A tryptophan marks one edge of the binding site on this target, a phosphotyrosine protein phosphatase I domain-containing protein from Micrococcus. From there the site spreads over helices and loops, mixing hydrophobic patches with glutamines and glutamates.

Target sequence: MDRQKQATAPSATARVPRVLFVCVQNAGRSQLAAMFLQQLGGRLVHVDSAGSRPAEAVHENVAQVMTEHGAEVEGLKPRALTDEKVRSADYVITMGCGDDCPVFEHVHYEDWPVGDPDEADWQALERIVEDIERRVADFWDRIRR

Starting binder: QPFVFTEATMERMVERYRRLRRENPPGGPRAARVLARMMRVLAYRGDEESIRLLARLLELLRQ

Backbone model:
Amino acid sequence: MDRQKQATAPSATARVPRVLFVCVQNAGRSQLAAMFLQQLGGRLVHVDSAGSRPAEAVHENVAQVMTEHGAEVEGLKPRALTDEKVRSADYVITMGCGDDCPVFEHVHYEDWPVGDPDEADWQALERIVEDIERRVADFWDRIRR
Amino acid sequence: QPFVFTEATMERMVERYRRLRRENPPGGPRAARVLARMMRVLAYRGDEESIRLLARLLELLRQ
Repeated sequence: MDRQKQATAPSATARVPRVLFVCVQNAGRSQLAAMFLQQLGGRLVHVDSAGSRPAEAVHENVAQVMTEHGAEVEGLKPRALTDEKVRSADYVITMGCGDDCPVFEHVHYEDWPVGDPDEADWQALERIVEDIERRVADFWDRIRR
Repeated sequence: QPFVFTEATMERMVERYRRLRRENPPGGPRAARVLARMMRVLAYRGDEESIRLLARLLELLRQ
């Protein structure tokens, strides 16, 4: 009886969502998406990215775009997808080719069919970047609370 | 943290914009769009740090 007078447990802010972007090389698509989402969400989101077959470096054209958007790209390196990264995520977004990600029951999966910026000319690159930015903004609007 | 905005970020972005505006006119409109996006992001986030960074960016642009 007395419990109805107890204030509900403090409304814990939902834990910060953890989002993992995955592409093949972690040198273009997933790097751009991670940058846009982290910038948009600030401390309200934890963002990571990975590649199923990581390149040695972020694509030069992509690194230039990231620098133009305020990112510090010196020392930024593609990283391998691991089971731990997927298991730790709340959302996994695959971008492009059919990478096989481990499936965990608690993880929400989406696939974004975005263009590949590798060797894209400037006009194509700009369209790909705008497409990714729009998808990130829409995604953030769907998952933020 | 490669994607976190700081005061140094604001300074680099304004310096880049001013250089592109002077040296490469085709790049100026793009640099302006990127600055506009950053302003929208900082205003959208609306936390104390984001508003401070936005104010800093606007002050730098006035100079």

The 63-residue minibinder met this surface with an N-terminal loop and two helices. A script chose the mutations, applying each set to the best design so far, called the parent. All structures and outcomes here are a structural model's predictions, plausible but untested by experiment.

The first variant was Thr9→Arg/Val34→Thr/Arg37→Ser/Arg45→Ala. In the parent, Thr9 touched the target's Gly70, Val34 its His69, and Arg45 its Gln39 and Leu40, while Arg37 formed a salt bridge with its Glu133. Predicted affinity decreased sharply, and no reliable binding pose emerged. Removing two interface arginines together may have cost too much.

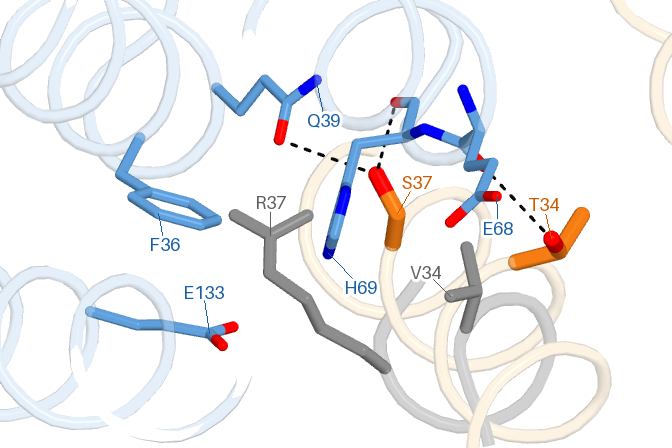
Arg37→Ser and Val34→Thr, with old side chains in gray, new ones in orange, and target residues including Phe36, His69 and Glu133 in blue. The close-ups each come from a single predicted structure, whose polar contacts are dashed; only those that persist from model to model count as bonds in the text.

Arg45→Lys/Asp47→Ser replaced the arginine that hydrogen-bonded to the backbone of target Gln39 and lay against Leu40, plus an aspartate with no lasting contact. The pair was predicted to impair binding. Neither new residue engaged the target steadily, suggesting that lysine's charge could not substitute for arginine's reach and broad, flat tip.

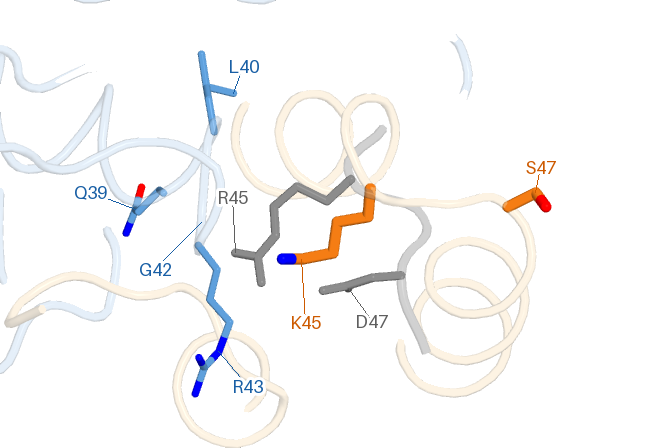
Arg45→Lys and Asp47→Ser with target Gln39, Leu40, Gly42 and Arg43.

Next came Arg30→Met/Tyr44→Arg. Binder Arg30 had paired with target Glu68 and Glu126, and Tyr44 had nestled against target Leu40, Trp140 and Arg144. The variant was expected to be a weaker binder. Met30 could form no salt bridges, and although Arg44 found target Asp141, it also approached Arg144, where repulsion may have offset the gain.

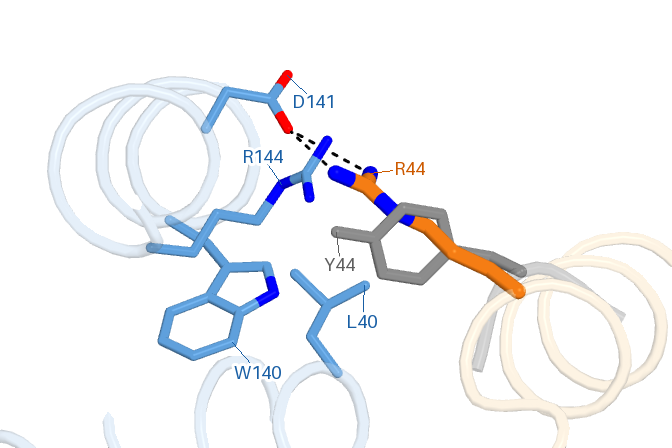
Tyr44→Arg with target Leu40, Trp140, Asp141 and Arg144.

Phe5→Leu/Arg12→Leu/Tyr44→Met/Arg45→Thr altered both ends of the interface. Phe5 had touched the target's Gln39, Arg12 had paired with its Glu72, and Tyr44 and Arg45 had shared its Leu40. The predicted effect was strongly negative, leaving the binder's placement uncertain. The combined loss of aromatic packing and polar contacts was a likely cause.

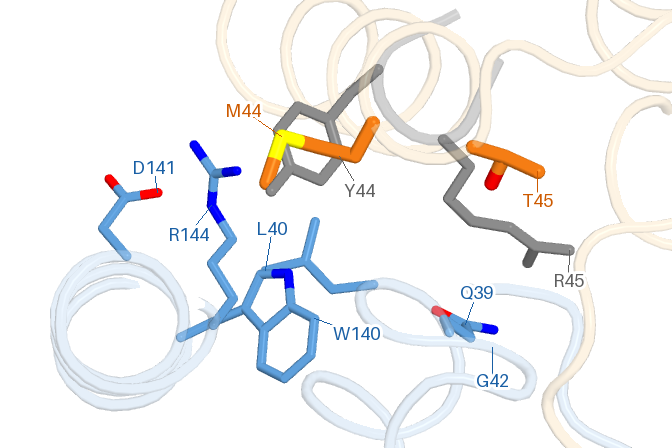
Tyr44→Met and Arg45→Thr with target Gln39, Leu40, Trp140 and Arg144.

In Phe3→Gln/Arg12→Gly/Arg33→Lys/Arg45→Tyr, the loop phenylalanine came out of a target pocket lined by Ala34, Met35, Gln38, Met66, Ala71 and Leu76. The arginines had engaged target Glu72, Glu126 and Gln39, respectively. These mutations were predicted to impair binding severely, and no convincing complex formed. Polar, flexible glutamine was probably a poor filler for that largely hydrophobic pocket, though the other changes could have contributed.

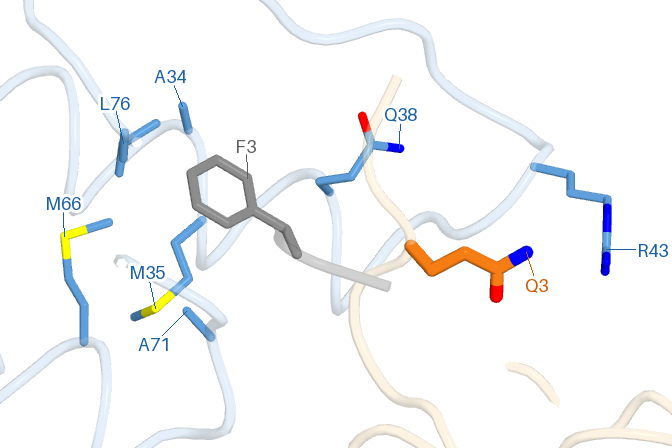
Phe3→Gln, laid onto the parent's pose, with target Ala34, Met35, Gln38, Met66 and Leu76.

Phe3→Tyr/Val4→Met/Gly27→Leu/Val34→Ala changed the same pocket residue, two positions without steady contacts, and the second-helix valine resting on target His69. Predicted affinity increased, and this variant became the parent. Tyr3 kept much of the ring's packing while adding hydrogen bonds to target Gln31 and Ser49 and, through its backbone, Gln39. Met4 reached target Gln38 and Gly42, whereas Leu27 and binder Ala34 made little contact. A hydroxyl suited to the pocket's polar groups plausibly helped, but no mutation was tested alone.

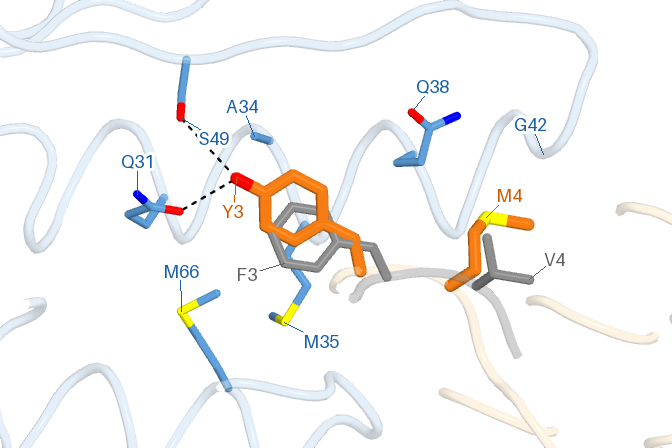
Phe3→Tyr and Val4→Met with target Gln31, Met35, Gln38, Gly42 and Ser49.

On that background came Met4→Lys/Arg16→Lys/Arg37→Glu/Val41→Leu. Met4 had touched the target's Gln38 and Gly42, and Val41 its Leu40, while Arg16 and Arg37 had paired with its Glu68 and Glu133. A much weaker binder was expected. Lys16 made no salt bridge, and Glu37 put a negative charge beside target Glu133, probably turning attraction into repulsion.

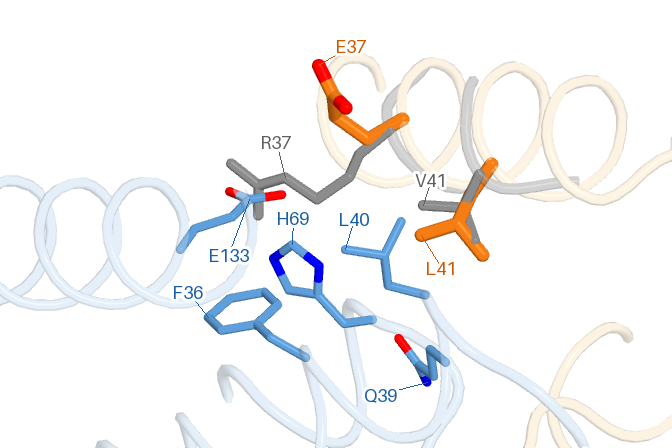
Arg37→Glu and Val41→Leu with target Phe36, Gln39, Leu40 and Glu133.

Another variant carried Pro2→Gln/Tyr3→Phe/Met13→Ile/Arg45→Glu. Pro2 had shared a backbone hydrogen bond with target Glu72, Tyr3 had filled the pocket, Met13 had covered target Glu68 through Gly70, and Arg45 had bonded to target Gln39. Predicted affinity fell steeply. Phe3 still packed in the pocket, but the hydrogen bonds from binder positions 2, 3 and 45 disappeared, which together may explain the decline.

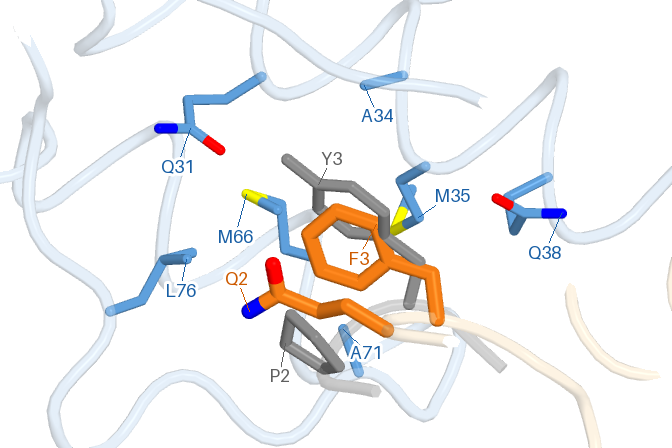
Tyr3→Phe and Pro2→Gln with target Gln31, Met35, Gln38, Met66 and Leu76.

Phe5→Met/Arg30→Gln/Ala34→Phe/Tyr44→Phe followed. Phe5 had rested on target Gln39 and Gly70, Arg30 had paired with target Glu68, the alanine had grazed target Glu68 and His69, and Tyr44 had hydrogen-bonded to target Trp140. The predicted effect was large and negative, with no dependable pose. Besides the lost charge and hydroxyl, a bulky ring at binder position 34 may have crowded the target.

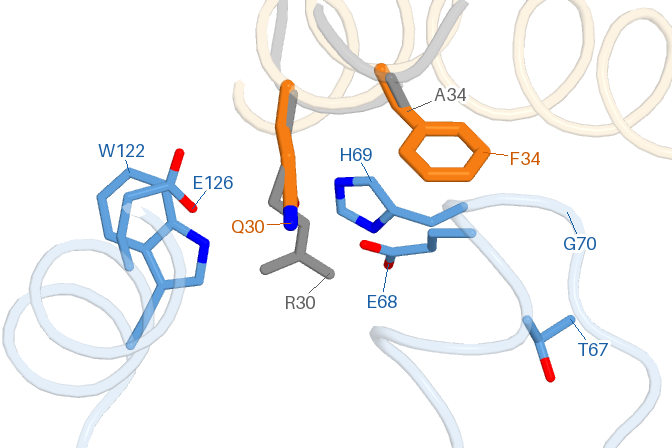
Arg30→Gln and Ala34→Phe, laid onto the parent's pose, with target Glu68, His69, Trp122 and Glu126.

Arg30→Phe/Arg45→Lys exchanged one arginine contacting target Glu68 and Trp122 and another contacting target Gln39, Leu40 and Gly42. This combination was predicted to impair binding. Phe30 found packing against target Val65, Glu126 and Val129, while Lys45 only brushed the surface. The ring's new contacts apparently did not repay what the arginines had supplied.

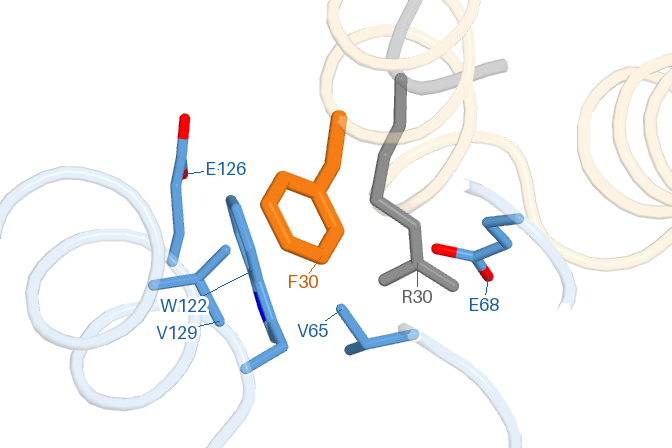
Arg30→Phe with target Val65, Glu68, Trp122, Glu126 and Val129.

With Phe5→Ile/Arg37→Pro, the binder gave up a ring lying on target Gln39 and Gly70 and an arginine engaging target Phe36, His69 and Glu133. Predicted affinity decreased greatly. Ile5 kept the same neighbors, but Pro37 retained only His69. Proline was the likelier culprit, since it removed a salt bridge and tends to distort helices.

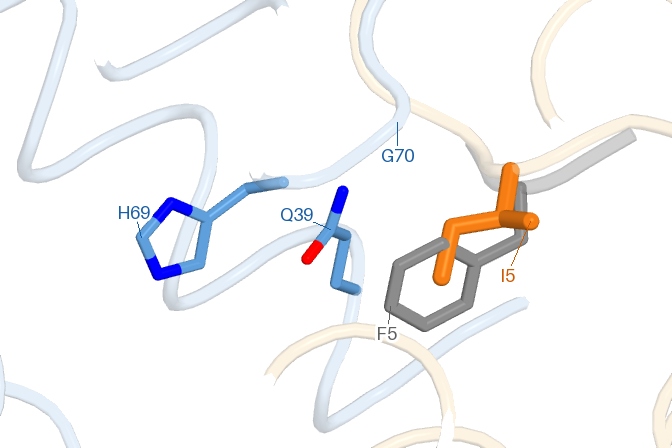
Phe5→Ile with target Gln39, His69 and Gly70.

Tyr3→Trp/Met4→Leu/Arg30→Ser/Arg37→Leu replaced the pocket tyrosine, the methionine on target Gln38 and Gly42, and the arginines paired with target Glu68 and Glu133. The result was expected to be a far weaker binder. Trp3 occupied the pocket without tyrosine's hydrogen bonds, and both salt bridges vanished. New ones, from binder Arg33 and Arg40 to target Glu130 and Glu133, seemingly could not compensate.

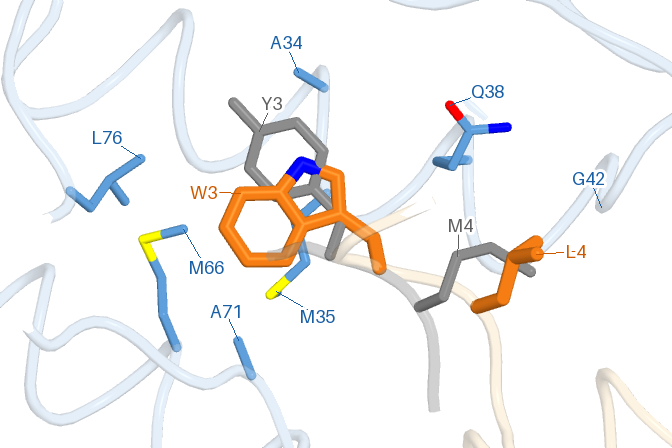
Tyr3→Trp and Met4→Leu with target Met35, Gln38, Gly42, Met66 and Leu76.

Tyr3→Arg/Met4→Lys/Phe5→Pro/Arg16→Pro rewrote the loop segment that covered the pocket and target Gln38 and Gln39, along with a first-helix partner of target Glu68. The set was predicted to impair binding heavily, and the binder could not be placed with confidence. A charge in the pocket and a proline within a helix were both plausible causes.

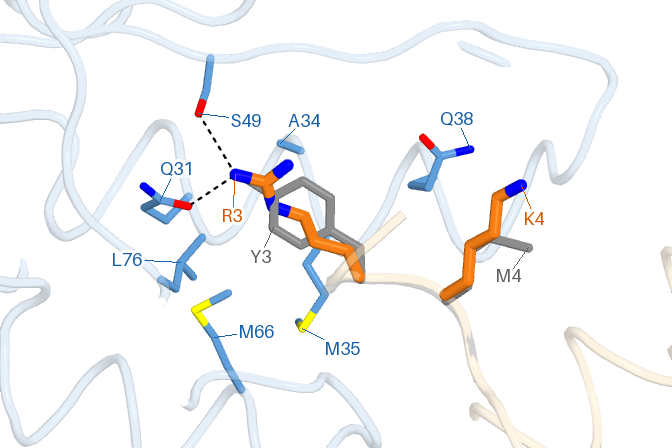
Tyr3→Arg and Met4→Lys with target Gln31, Met35, Gln38, Ser49 and Met66.

Phe5→Pro/Ala8→Arg swapped the loop ring on target Gln39 and Gly70 and a first-helix alanine that had no regular partner. The predicted effect was positive, and both mutations were carried forward. Pro5 only skimmed the target and Arg8 made no stable contact, so their own contacts did not explain the gain. Elsewhere, binder Met4, Leu27 and Ala34 picked up packing on target Gln39, Trp122 and Glu68, respectively, while Arg45 lost its hydrogen bond. Proline may have stiffened the loop, or the added charge may have suited this acidic surface.

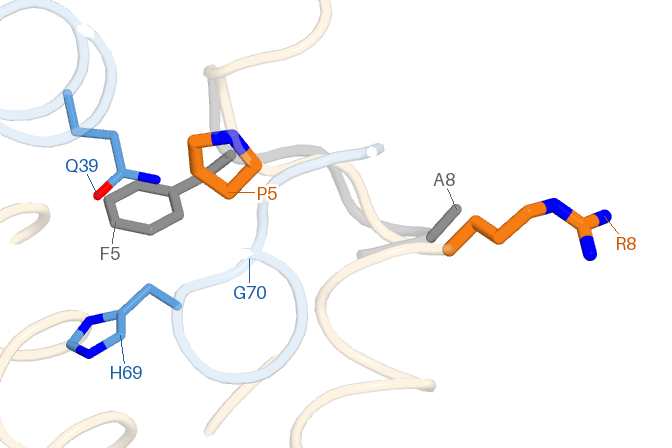
Phe5→Pro and Ala8→Arg with target Gln39, His69 and Gly70.

The new parent received Pro5→Ile/Met38→Ile/Arg45→Leu/Gln63→Glu. Pro5 and Met38 had made only glancing contacts, Arg45 had leaned on target Leu40, and Gln63 had no steady partner. Predicted affinity decreased. Ile5, Ile38 and Leu45 met target Gln39, His69 and Gly42, respectively, but binder positions 41 and 45 both lost hold of target Leu40, perhaps a poor trade.

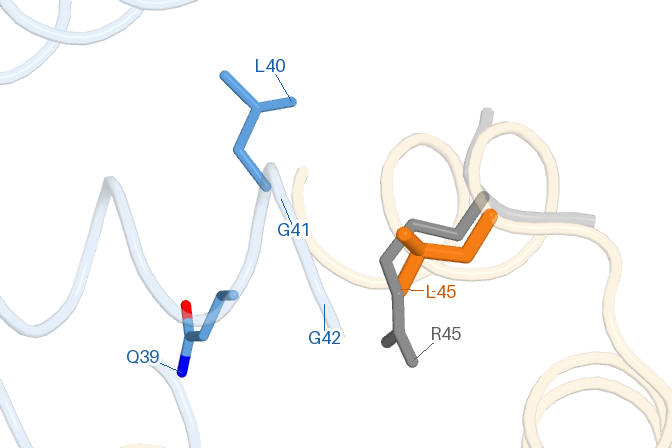
Arg45→Leu with target Gln39, Leu40, Gly41 and Gly42.

Tyr3→Glu/Ala34→Glu substituted the pocket tyrosine and the alanine against target Glu68 and His69. This variant was expected to bind much more weakly, and it had no well-defined pose. One carboxylate would probably have faced hydrophobic pocket walls, and the other the like charge of Glu68.

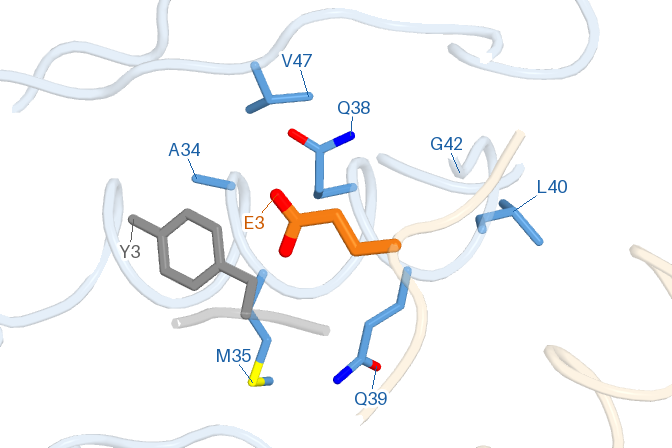
Tyr3→Glu, laid onto the parent's pose, with target Ala34, Met35, Gln38 and Gln39.

Met13→Thr/Arg33→His changed the methionine spanning target Glu68 through Gly70 and the arginine paired with target Glu126. Predicted affinity was essentially unchanged, and the parent was kept. Thr13 hydrogen-bonded to the target backbone at Thr67 and Gly70, and His33 to target Glu133, apparently balancing the lost packing and salt bridge.

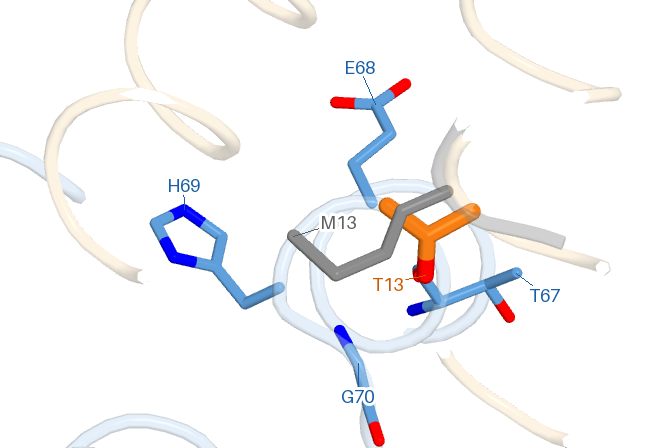
Met13→Thr with target Thr67, Glu68, His69 and Gly70.

The best design overall was therefore Phe3→Tyr/Val4→Met/Phe5→Pro/Ala8→Arg/Gly27→Leu/Val34→Ala, which was expected to be a stronger binder than the starting design.

Final binder: QPYMPTERTMERMVERYRRLRRENPPLGPRAARALARMMRVLAYRGDEESIRLLARLLELLRQ

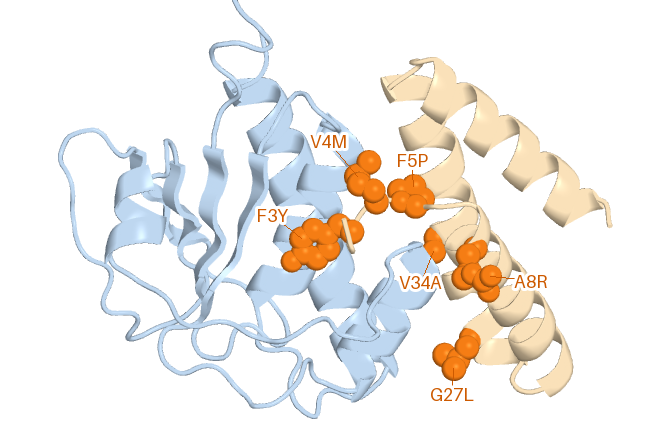
The whole final complex, with the target in pale blue, the binder in pale orange, and side chains that differ from the start as orange spheres.

Because mutations always came in groups, the lessons for single positions are inferences. The predictions favored an aromatic anchor at binder position 3, particularly tyrosine, which packed against target Met35 and Met66 while hydrogen-bonding to Gln31. Methionine at position 4, proline at 5 and a small alanine at 34 fitted well alongside it. At the far edge, they favored binder Tyr44, with its ring on target Leu40 and a hydrogen bond to Trp140, and arginine next door at 45.

Across the target's glutamates, the predictions favored arginines: binder Arg37 facing Glu133, Arg16 and Arg30 facing Glu68, and Arg12 facing Glu72. Binder positions 13 and 33 appeared more forgiving, accepting smaller hydrogen-bonding side chains. The predictions argued against charged or nonaromatic polar residues in the pocket, acidic residues opposite the glutamates, bulk at binder position 34, and proline in place of the helical arginines.